The target is a tetracycline repressor-like C-terminal domain-containing protein from Pusillimonas sp. ANT_WB101, and the sequence shown may be just one domain of it. The site is mostly helical, with adjoining loops. The binder is a 120-residue nanobody.

Target sequence: MSPARSCGCTTGSIATDLHAWAEQFFEEMTSEPGKAMVRDVIASTAGVGAPVPCSAFTREQIQTMLARAASRGEAAPDMDTVMDRFVAPVMYRNLFQSEPMSAERARALIQSCLDNSD

Starting nanobody: EVQLVESGGGLVQPGGSLRLSCTTSTSDFSIAIMGWYRQAPGKQRELVASIDIDGSTEYADSMKGRFTISRDNARNTVFLEMNNLTTEDTAVYYCNALVSSREGWLFLYWGQGTQVTVSS

Backbone model:
């Protein structure tokens, strides 16, 4: 991690940025505080849509990376792609807590966002 | 907004089968994951199964291969095929969906539930 850079994006590729971010996101979501936060969402409702507790910070982090990629002229996944194919599966698996996602699966999910194959 | 409508519940004899369906209505959201939970009287709501946008599934350990989840992405519908039902499967079954907005917000929605009663 370079102390001279605000977001650690010194070389400035979307692939490097998203992978680094995804590693931190996964570690945070699989921690005990992360699990407790997600569990509270399950406990809180029937019927009315409830925002997932971490989505404000998560959205801002992703948006910053995508905006930087755009300013560099890089092709990057849409916000929807990152949210649907990486963030949602990681969060939802933590809601169930029955089979935690492996780090390899999480890396594969974020890589699929970058492959632009869909 | 987002609405989830369950159907297919009802009364069935032990050994019987039911197919639940849940349709998510939305104009502005992408449906990343759909799933089924159940809650028997006096018990906590528990996982039955979930299915991702790419078709990957997860089942609770206690489902002995009797239940199968599937989804029709074109119709925003999730199904739960339940076979060889026993009285222990009696519960209210809820569907849920984790959806994303175009602005990158995630929301969790629950259906109202559909009663499944297994009795002779």
């Amino acid at each position: 991690m370079s102390p001279a850079r605000s977001c650690g994006c010194t070389t400035g590729s979307i692939a490097t940025d998203l992978h680094a971010w995804a590693e931190q996101f996964f570690e945070e979501m699989t921690s005990e505080p992360g699990k407790a936060m997600v569990r509270d969402v399950i406990a809180s409702t029937a019927g009315v849509g409830a925002p997932v507790p971490c989505s404000a910070f998560t959205r801002e982090q992703i948006q910053t990376m995508l905006a930087r990629a755009a300013s560099r002229g890089e092709a990057a996944p849409d916000m929807d792609t990152v949210m649907d194919r990486f963030v949602a599966p990681v969060m939802y698996r933590n809601l169930f807590q029955s089979e935690p996602m492996s780090a390899e699966r999480a890396r594969a999910l974020i890589q699929s966002c970058l492959d632009n194959s869909d | 907004e987002v609405q989830l409508v369950e159907s297919g519940g009802g009364l069935v004899q032990p050994g019987g089968s039911l197919r639940l369906s849940c349709t998510t209505s939305t104009s502005d959201f992408s449906i990343a994951i759909m799933g089924w939970y159940r809650q028997a009287p006096g018990k906590q709501r528990e996982l039955v199964a979930s299915i991702d946008i790419d078709g990957s599934t997860e089942y609770a350990d206690s489902m002995k291969g009797r239940f199968t989840i599937s989804r029709d992405n074109a119709r925003n519908t999730v199904f739960l095929e339940m076979n060889n039902l026993t009285t222990e499967d009696t519960a209210v079954y809820y569907c849920n969906a984790l959806v994303s907005s175009r602005e990158g917000w995630l929301f969790l929605y629950w259906g109202q539930g559909t009663q499944v009663t297994v009795s002779s």

All structures and effects here are computed, and none is measured. Numbering runs sequentially along each chain and follows no antibody scheme. Every mutation is in the binder, and every mutant is compared with the parent sequence, meaning the best design so far. Mutations carry forward only when their mutant becomes the parent sequence.

## Mutant 1: L98Q and G104S

The L98Q/G104S mutant's predicted grip on the target is far looser than before. In the parent sequence, CDR3 residue L98 rests against target A88 and Y92, while G104 only grazes target R59, M79 and M83. The mutant yields no reliable pose. A polar amide may suit the leucine's hydrophobic surroundings poorly, but the two mutations cannot be separated.

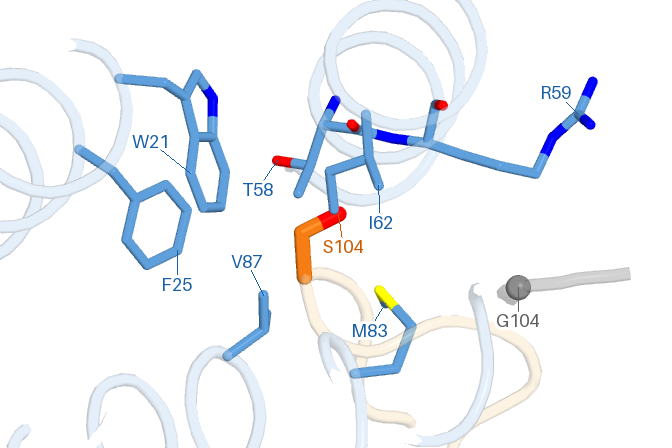
G104S overlaid on the earlier pose near target R59, M83 and V87, with the old side chain gray, the new one orange and target residues blue. Here and below, any dashes link polar atoms that lie close in one sampled model; the text goes by what most predictions agree on, which may be fewer bonds.

## Mutant 2: L106I

With L106I, predicted affinity falls sharply. L106 in CDR3 nestles among target V52, M83, V87 and A88 and forms a backbone-to-backbone hydrogen bond with V52. The model cannot place the mutant with confidence. Isoleucine is similarly hydrophobic but branches closer to the backbone, so shape probably matters here.

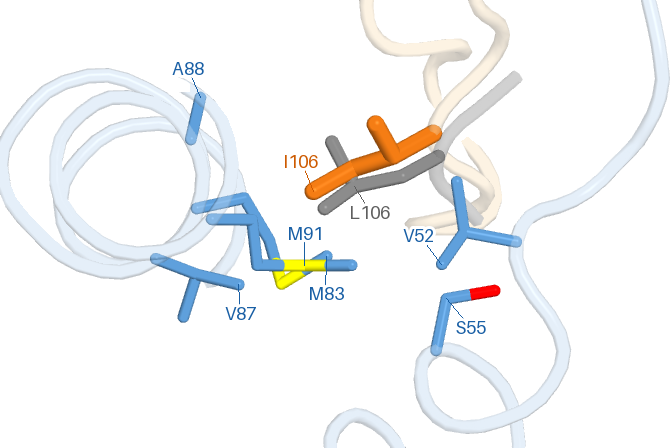
L106I with target V52, M83, V87 and A88.

## Mutant 3: N96G

With N96G, the binder likely ranks far below the parent sequence. N96 in CDR3 both hydrogen-bonds to target Y92 and lies against it. Glycine leaves no side chain for either role, and no dependable pose emerges. The asparagine may secure the tyrosine, support the shape of CDR3, or both.

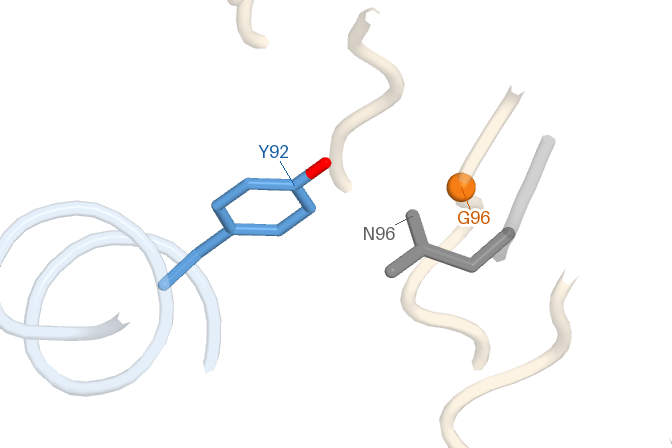
N96G beside target Y92.

## Mutant 4: D52T and L108F

If the binder acquires D52T and L108F, the complex is expected to be less stable. In CDR2, T52 settles against target P89, which D52 scarcely reaches. In CDR3, F108 keeps the backbone bond to target A50 and adds contact with target I42, Y92, L95 and F96.

Meanwhile, binder D54 and S56 lose their bonds to target R105, and binder E58 gains a salt bridge to R105 but releases target S98. This CDR2 rearrangement may outweigh the added packing, though neither mutation is isolated.

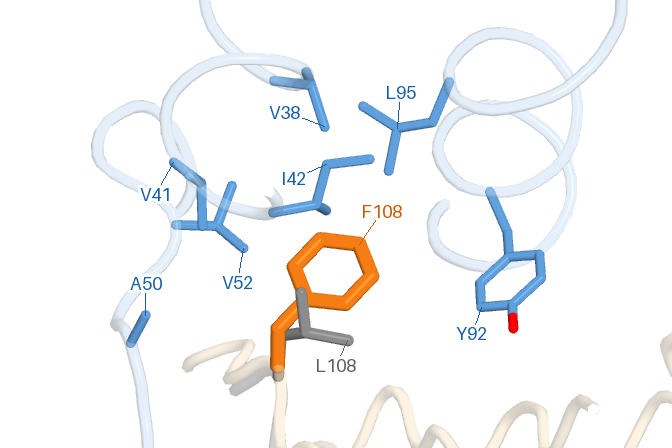
L108F with target I42, A50, Y92 and L95.

## Mutant 5: N96W and Y109H

Predicted binding after N96W and Y109H is worse than that of the parent sequence. W96 loses the hydrogen bond to target Y92 and finds no consistent partner. In CDR3, H109 only brushes target G49, where the tyrosine sits snugly. Binder I33, Y37 and S50 also lose packing, although binder L47 and E58 gain some. Either mutation could account for the decline.

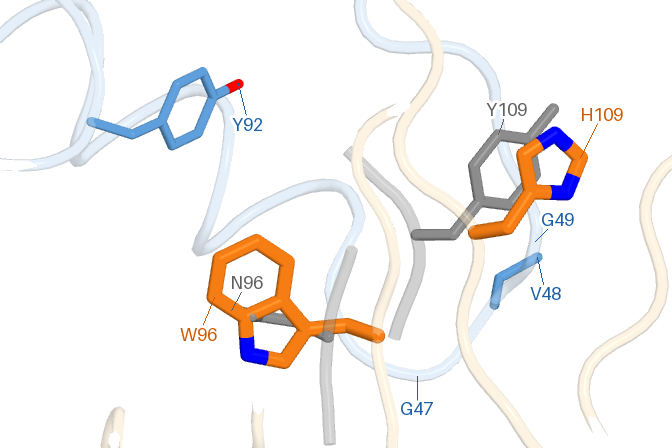
Y109H and N96W with target G47, V48, G49 and Y92.

## Mutant 6: S50D

The S50D change is predicted to be roughly neutral for binding. S50 in CDR2 touches target Y92 and F96, whereas D50 touches Y92 and forms a salt bridge with target R93. Binder E58 loses its own bridge to R93, and binder D54 switches from target R105 to R85. The charge pairs seem to be traded without net gain, and the parent sequence stays.

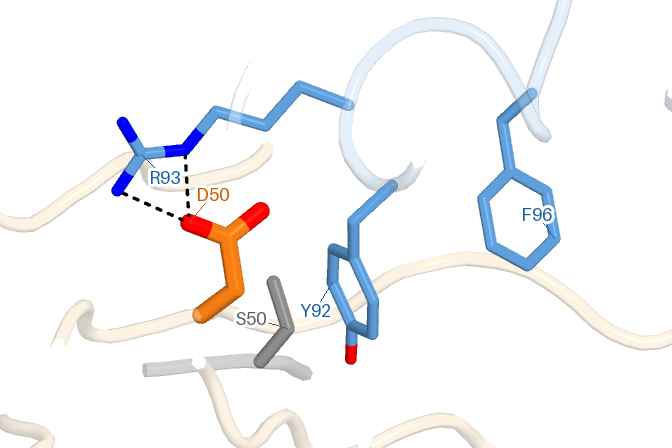
S50D with target Y92, R93 and F96.

## Mutant 7: Y109W

The Y109W mutant's modelled grip is looser than before. Both rings lie against target G49, so the larger one gains no new partner. Binder L108 and W110 pick up target F96, but binder L47 loses it, and the binder's D54 and W105 lose target R105 and R59, respectively. The local contact does not explain the result, though these wider shifts might.

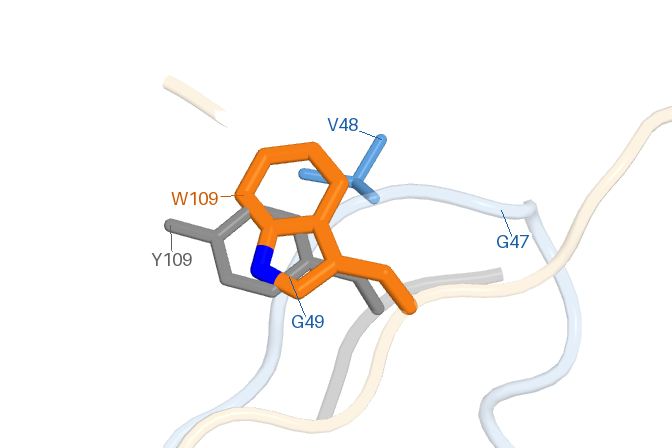
Y109W beside target G47, V48 and G49.

## Mutant 8: G104R and F107Y

With G104R and F107Y, computed affinity falls. Both are in CDR3. Y107 covers target P51 as the phenylalanine does, R104 only skims target R59, and binder I33 loses target A88. Placing one arginine near another, or giving up glycine's flexibility, could be costly, but the contacts do not settle the cause.

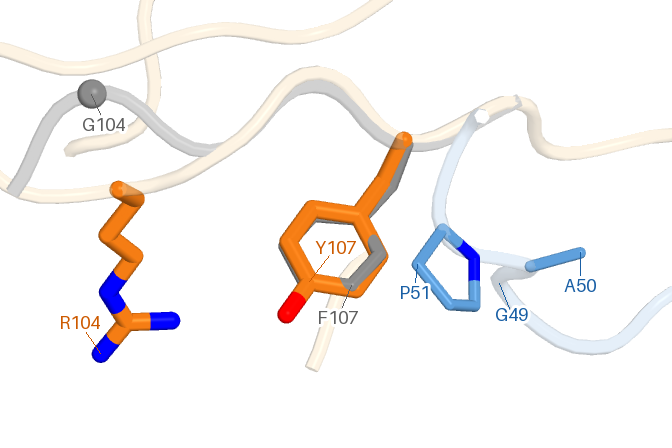
G104R and F107Y, with the old binder overlaid on the new pose, near target G49, A50 and P51.

## Mutant 9: E58I and N96Y

With E58I and N96Y, the binder likely ranks far below the parent sequence. E58 in CDR2 forms a salt bridge with target R93 and hydrogen bonds with target S98 and the backbone of E99, despite sharing E99's charge. Isoleucine can make none of these side-chain bonds, and Y96 replaces the small amide that engages target Y92. No trustworthy pose remains to show which loss matters more.

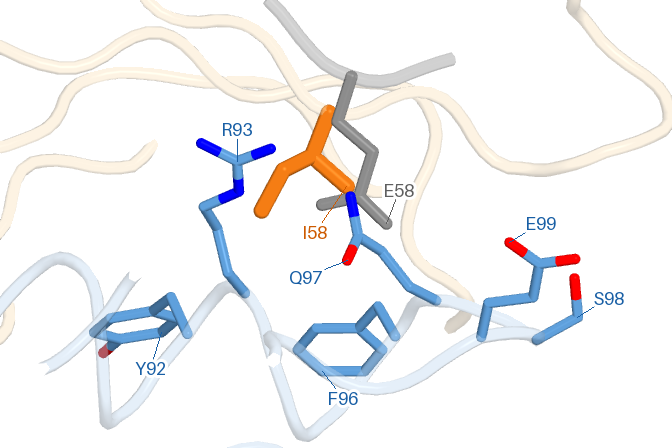
E58I near target R93, S98 and E99.

## Mutant 10: S100N

If the binder acquires S100N, the complex is expected to be more stable. S100 in CDR3 hydrogen-bonds only to target D84, while N100 reaches target R59, D80 and D84. The longer amide can donate and accept hydrogen bonds, which plausibly suits this mixture of charges. Nearby, binder W105 trades target R59 for P51 and V52, and binder L106 adds a backbone hydrogen bond with target S55. This mutant becomes the parent sequence.

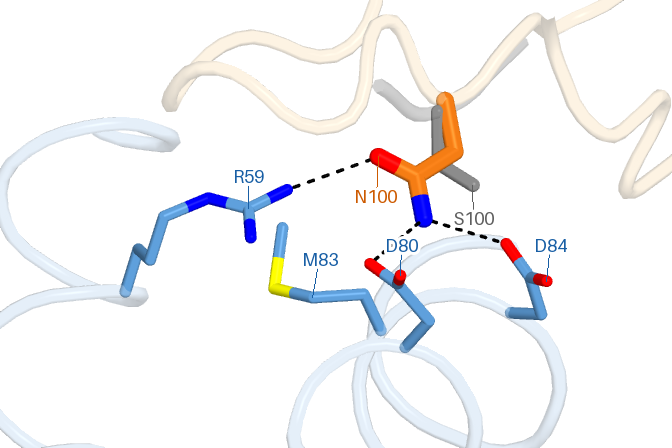
S100N with target R59, D80, M83 and D84.

## Mutant 11: E58T and N96I

Predicted binding after E58T and N96I is far worse than that of the parent sequence. T58 retains a hydrogen bond to target R93 but loses the salt bridge and the bond to target S98. I96 still touches target Y92 but cannot hydrogen-bond to it, and binder L98 loses that tyrosine too. The mutant keeps proximity while weakening polar pairing, a plausible cost at either position.

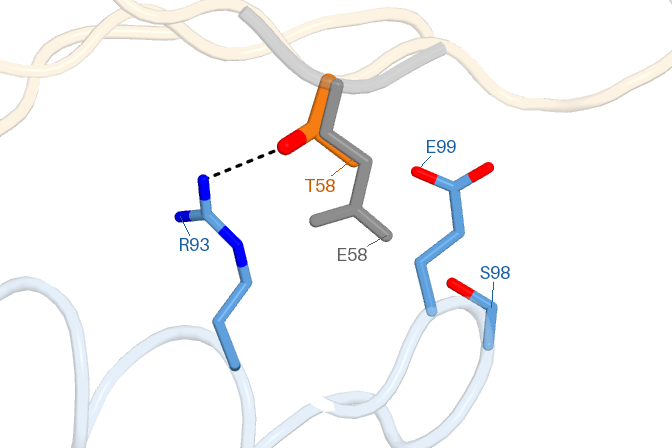
E58T with target R93, S98 and E99.

## Mutant 12: L98K

The L98K change is predicted to hurt binding severely. Leucine's packing against target A88 and Y92 gives way to a complex the model cannot resolve with confidence. Lysine would bring a charge into a largely hydrophobic spot near target R93, which probably explains the loss.

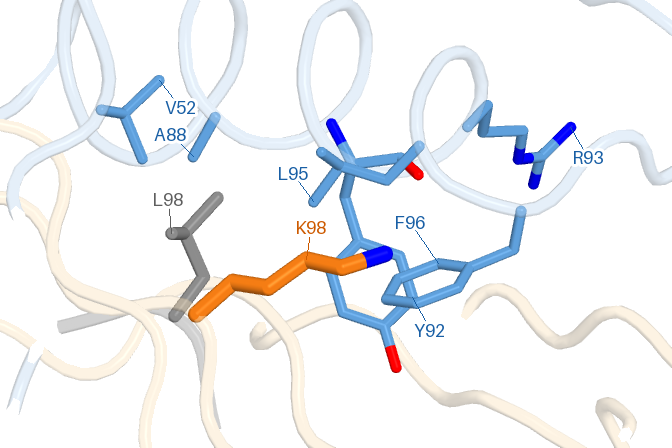
L98K overlaid on the earlier pose near target V52, A88, Y92 and R93.

## Mutant 13: L98F and L108F

The L98F/L108F mutant's predicted grip is tighter than before. F98 keeps target A88 and Y92 and extends to M91. F108 keeps target I42 and the backbone bond to A50 while adding Y92. The rings appear to fill this hydrophobic region more fully, even as binder E58 loses target S98 and binder N100 loses target R59.

L108F also appears in mutant 4, which fares worse, so its value alone is unknown. Both mutations enter the parent sequence.

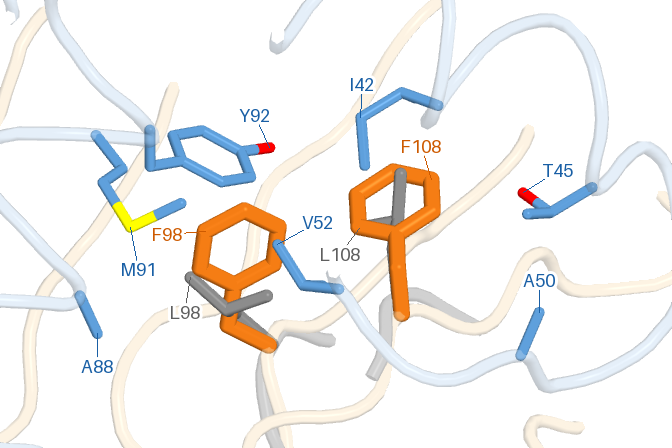
L108F and L98F with target I42, A50, A88, M91 and Y92.

## Mutant 14: S101D and W105Y

With S101D and W105Y, predicted affinity rises. Both lie in CDR3. Position 101 has no lasting target contact before or after, and Y105 rests on target A56 and R59 just as the tryptophan does. Binder L106 loses packing with target S55, and binder F108 with target Y92. These contacts do not explain the gain. Both mutations carry forward into the parent sequence.

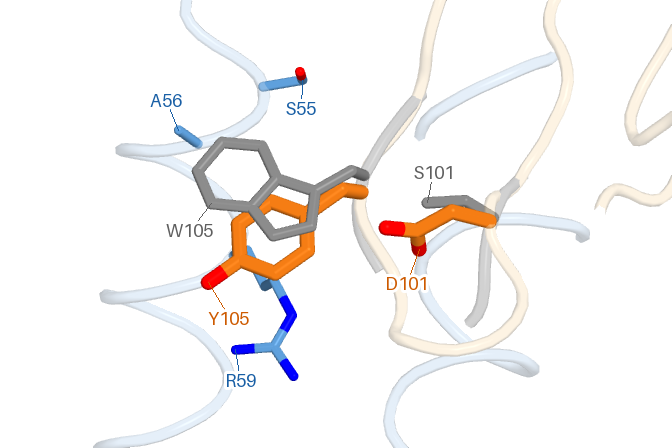
W105Y and S101D with target S55, A56 and R59.

## Mutant 15: E103D and L106H

With E103D and L106H, the binder likely ranks far below the parent sequence. E103 in CDR3 has a backbone hydrogen bond with target R59, and L106 fits among target V52, M83 and A88. The mutant has no credible pose. A polar ring in the leucine's hydrophobic niche is a reasonable suspect, although the shorter acid may contribute.

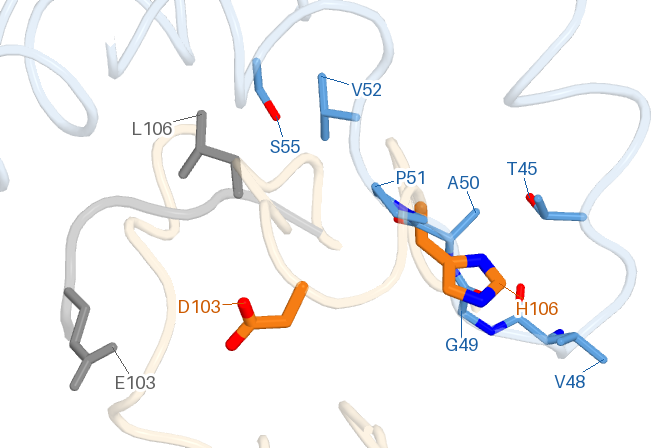
L106H and E103D overlaid on the earlier pose near target A50, P51, V52 and S55.

## Mutant 16: I33V and L106I

If the binder acquires I33V and L106I, the complex is expected to be less stable. V33 in CDR1 preserves isoleucine's contacts with target A88, P89 and Y92. I106 keeps only target M83, losing A88 and the backbone bonds with V52 and S55. Binder R102 gains a salt bridge to target D80, apparently without compensating. The contact changes point toward position 106, though I33V is not tested alone.

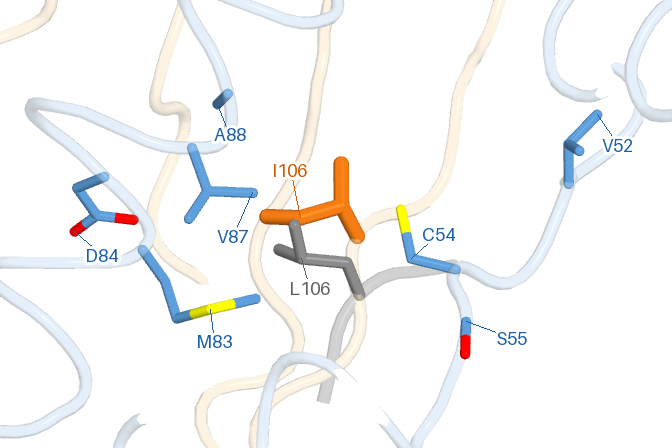
L106I with target V52, S55, M83 and A88.

## Mutant 17: G35Y and F98D

Predicted binding after G35Y and F98D is far worse than that of the parent sequence. G35 in CDR1 makes a backbone hydrogen bond with target Y92, and F98 sits among target V52, A88, M91 and Y92. The model finds no convincing pose. Tyrosine may crowd the glycine's space, and aspartate would put a charge among hydrophobic neighbours. Either could suffice.

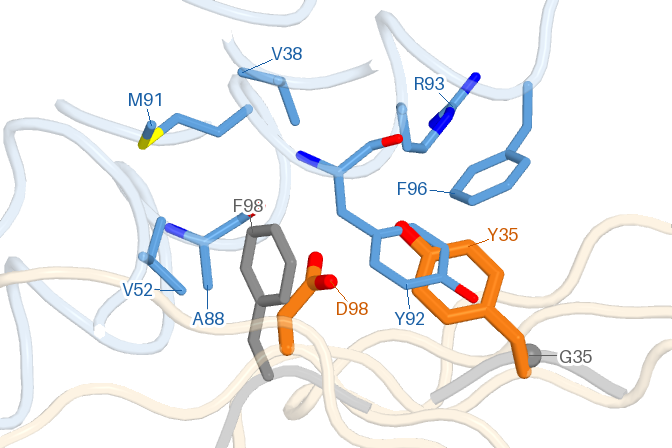
F98D and G35Y overlaid on the earlier pose near target V52, A88, M91 and Y92.

## Mutant 18: L106I

The L106I change, made alone in the current parent sequence, is predicted to hurt binding. Here I106 retains the leucine's backbone bonds and its packing against target V52, M83 and A88. Elsewhere, binder I33 loses target P89, binder G35 loses its bond to target Y92, and binder N100 loses packing with target D84. The different branching may shift how the nanobody sits. The penalty is milder than in mutant 2, but leucine is favored in both backgrounds.

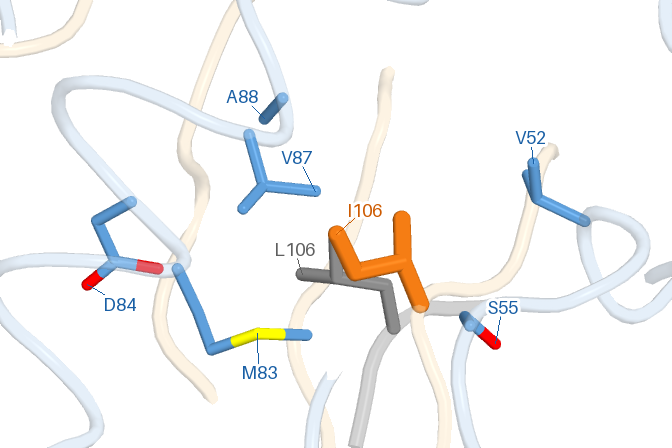
L106I beside target V52, S55, M83, V87 and A88.

## What the target wants

The best design is mutant 14, which carries L98F, S100N, S101D, W105Y and L108F, all in CDR3. It is predicted to bind far better than the starting nanobody, and its interface is modelled with confidence.

Final nanobody: EVQLVESGGGLVQPGGSLRLSCTTSTSDFSIAIMGWYRQAPGKQRELVASIDIDGSTEYADSMKGRFTISRDNARNTVFLEMNNLTTEDTAVYYCNAFVNDREGYLFFYWGQGTQVTVSS

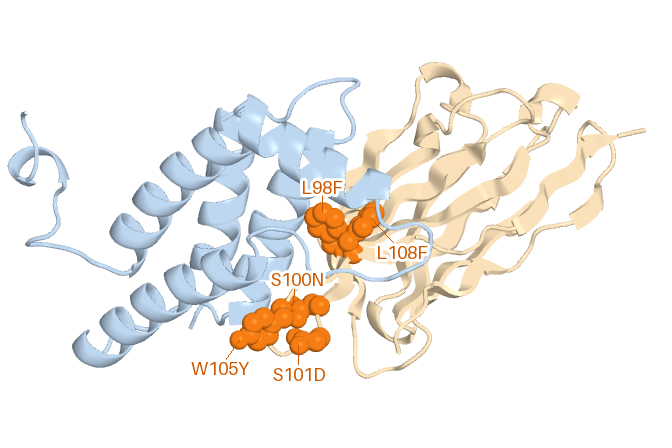
The final complex, with the target pale blue, the binder pale orange and side chains that differ from the start as orange spheres.

The predictions favor hydrophobic cover over target I42, V52, M83, A88, M91 and Y92. Binder position 106 prefers leucine, even over isoleucine, and phenylalanines at 98 and 108 work as a pair. Binder I33 extends the cover to target P89, while backbone bonds from binder 106 and 108 hold target V52 and A50.

Around this core, the predictions favor specific polar partners. Binder N96 engages target Y92, and every mutant replacing it fares worse. Binder N100 spans target D80 and D84 and is the only gain traced to a single mutation. Binder E58 pairs with target R93, although its replacements are tested only alongside changes at 96. Binder Y105 and D101 are favored together for reasons the contacts leave open, and tyrosine is preferred to tryptophan at binder 109.

The predictions argue against charged or polar side chains at binder 98 and against substitutions at 96 or 106. Replacing binder G35 or G104 also looks risky, though that evidence comes only from double mutants. An added salt bridge offers little predicted benefit when it displaces an existing one.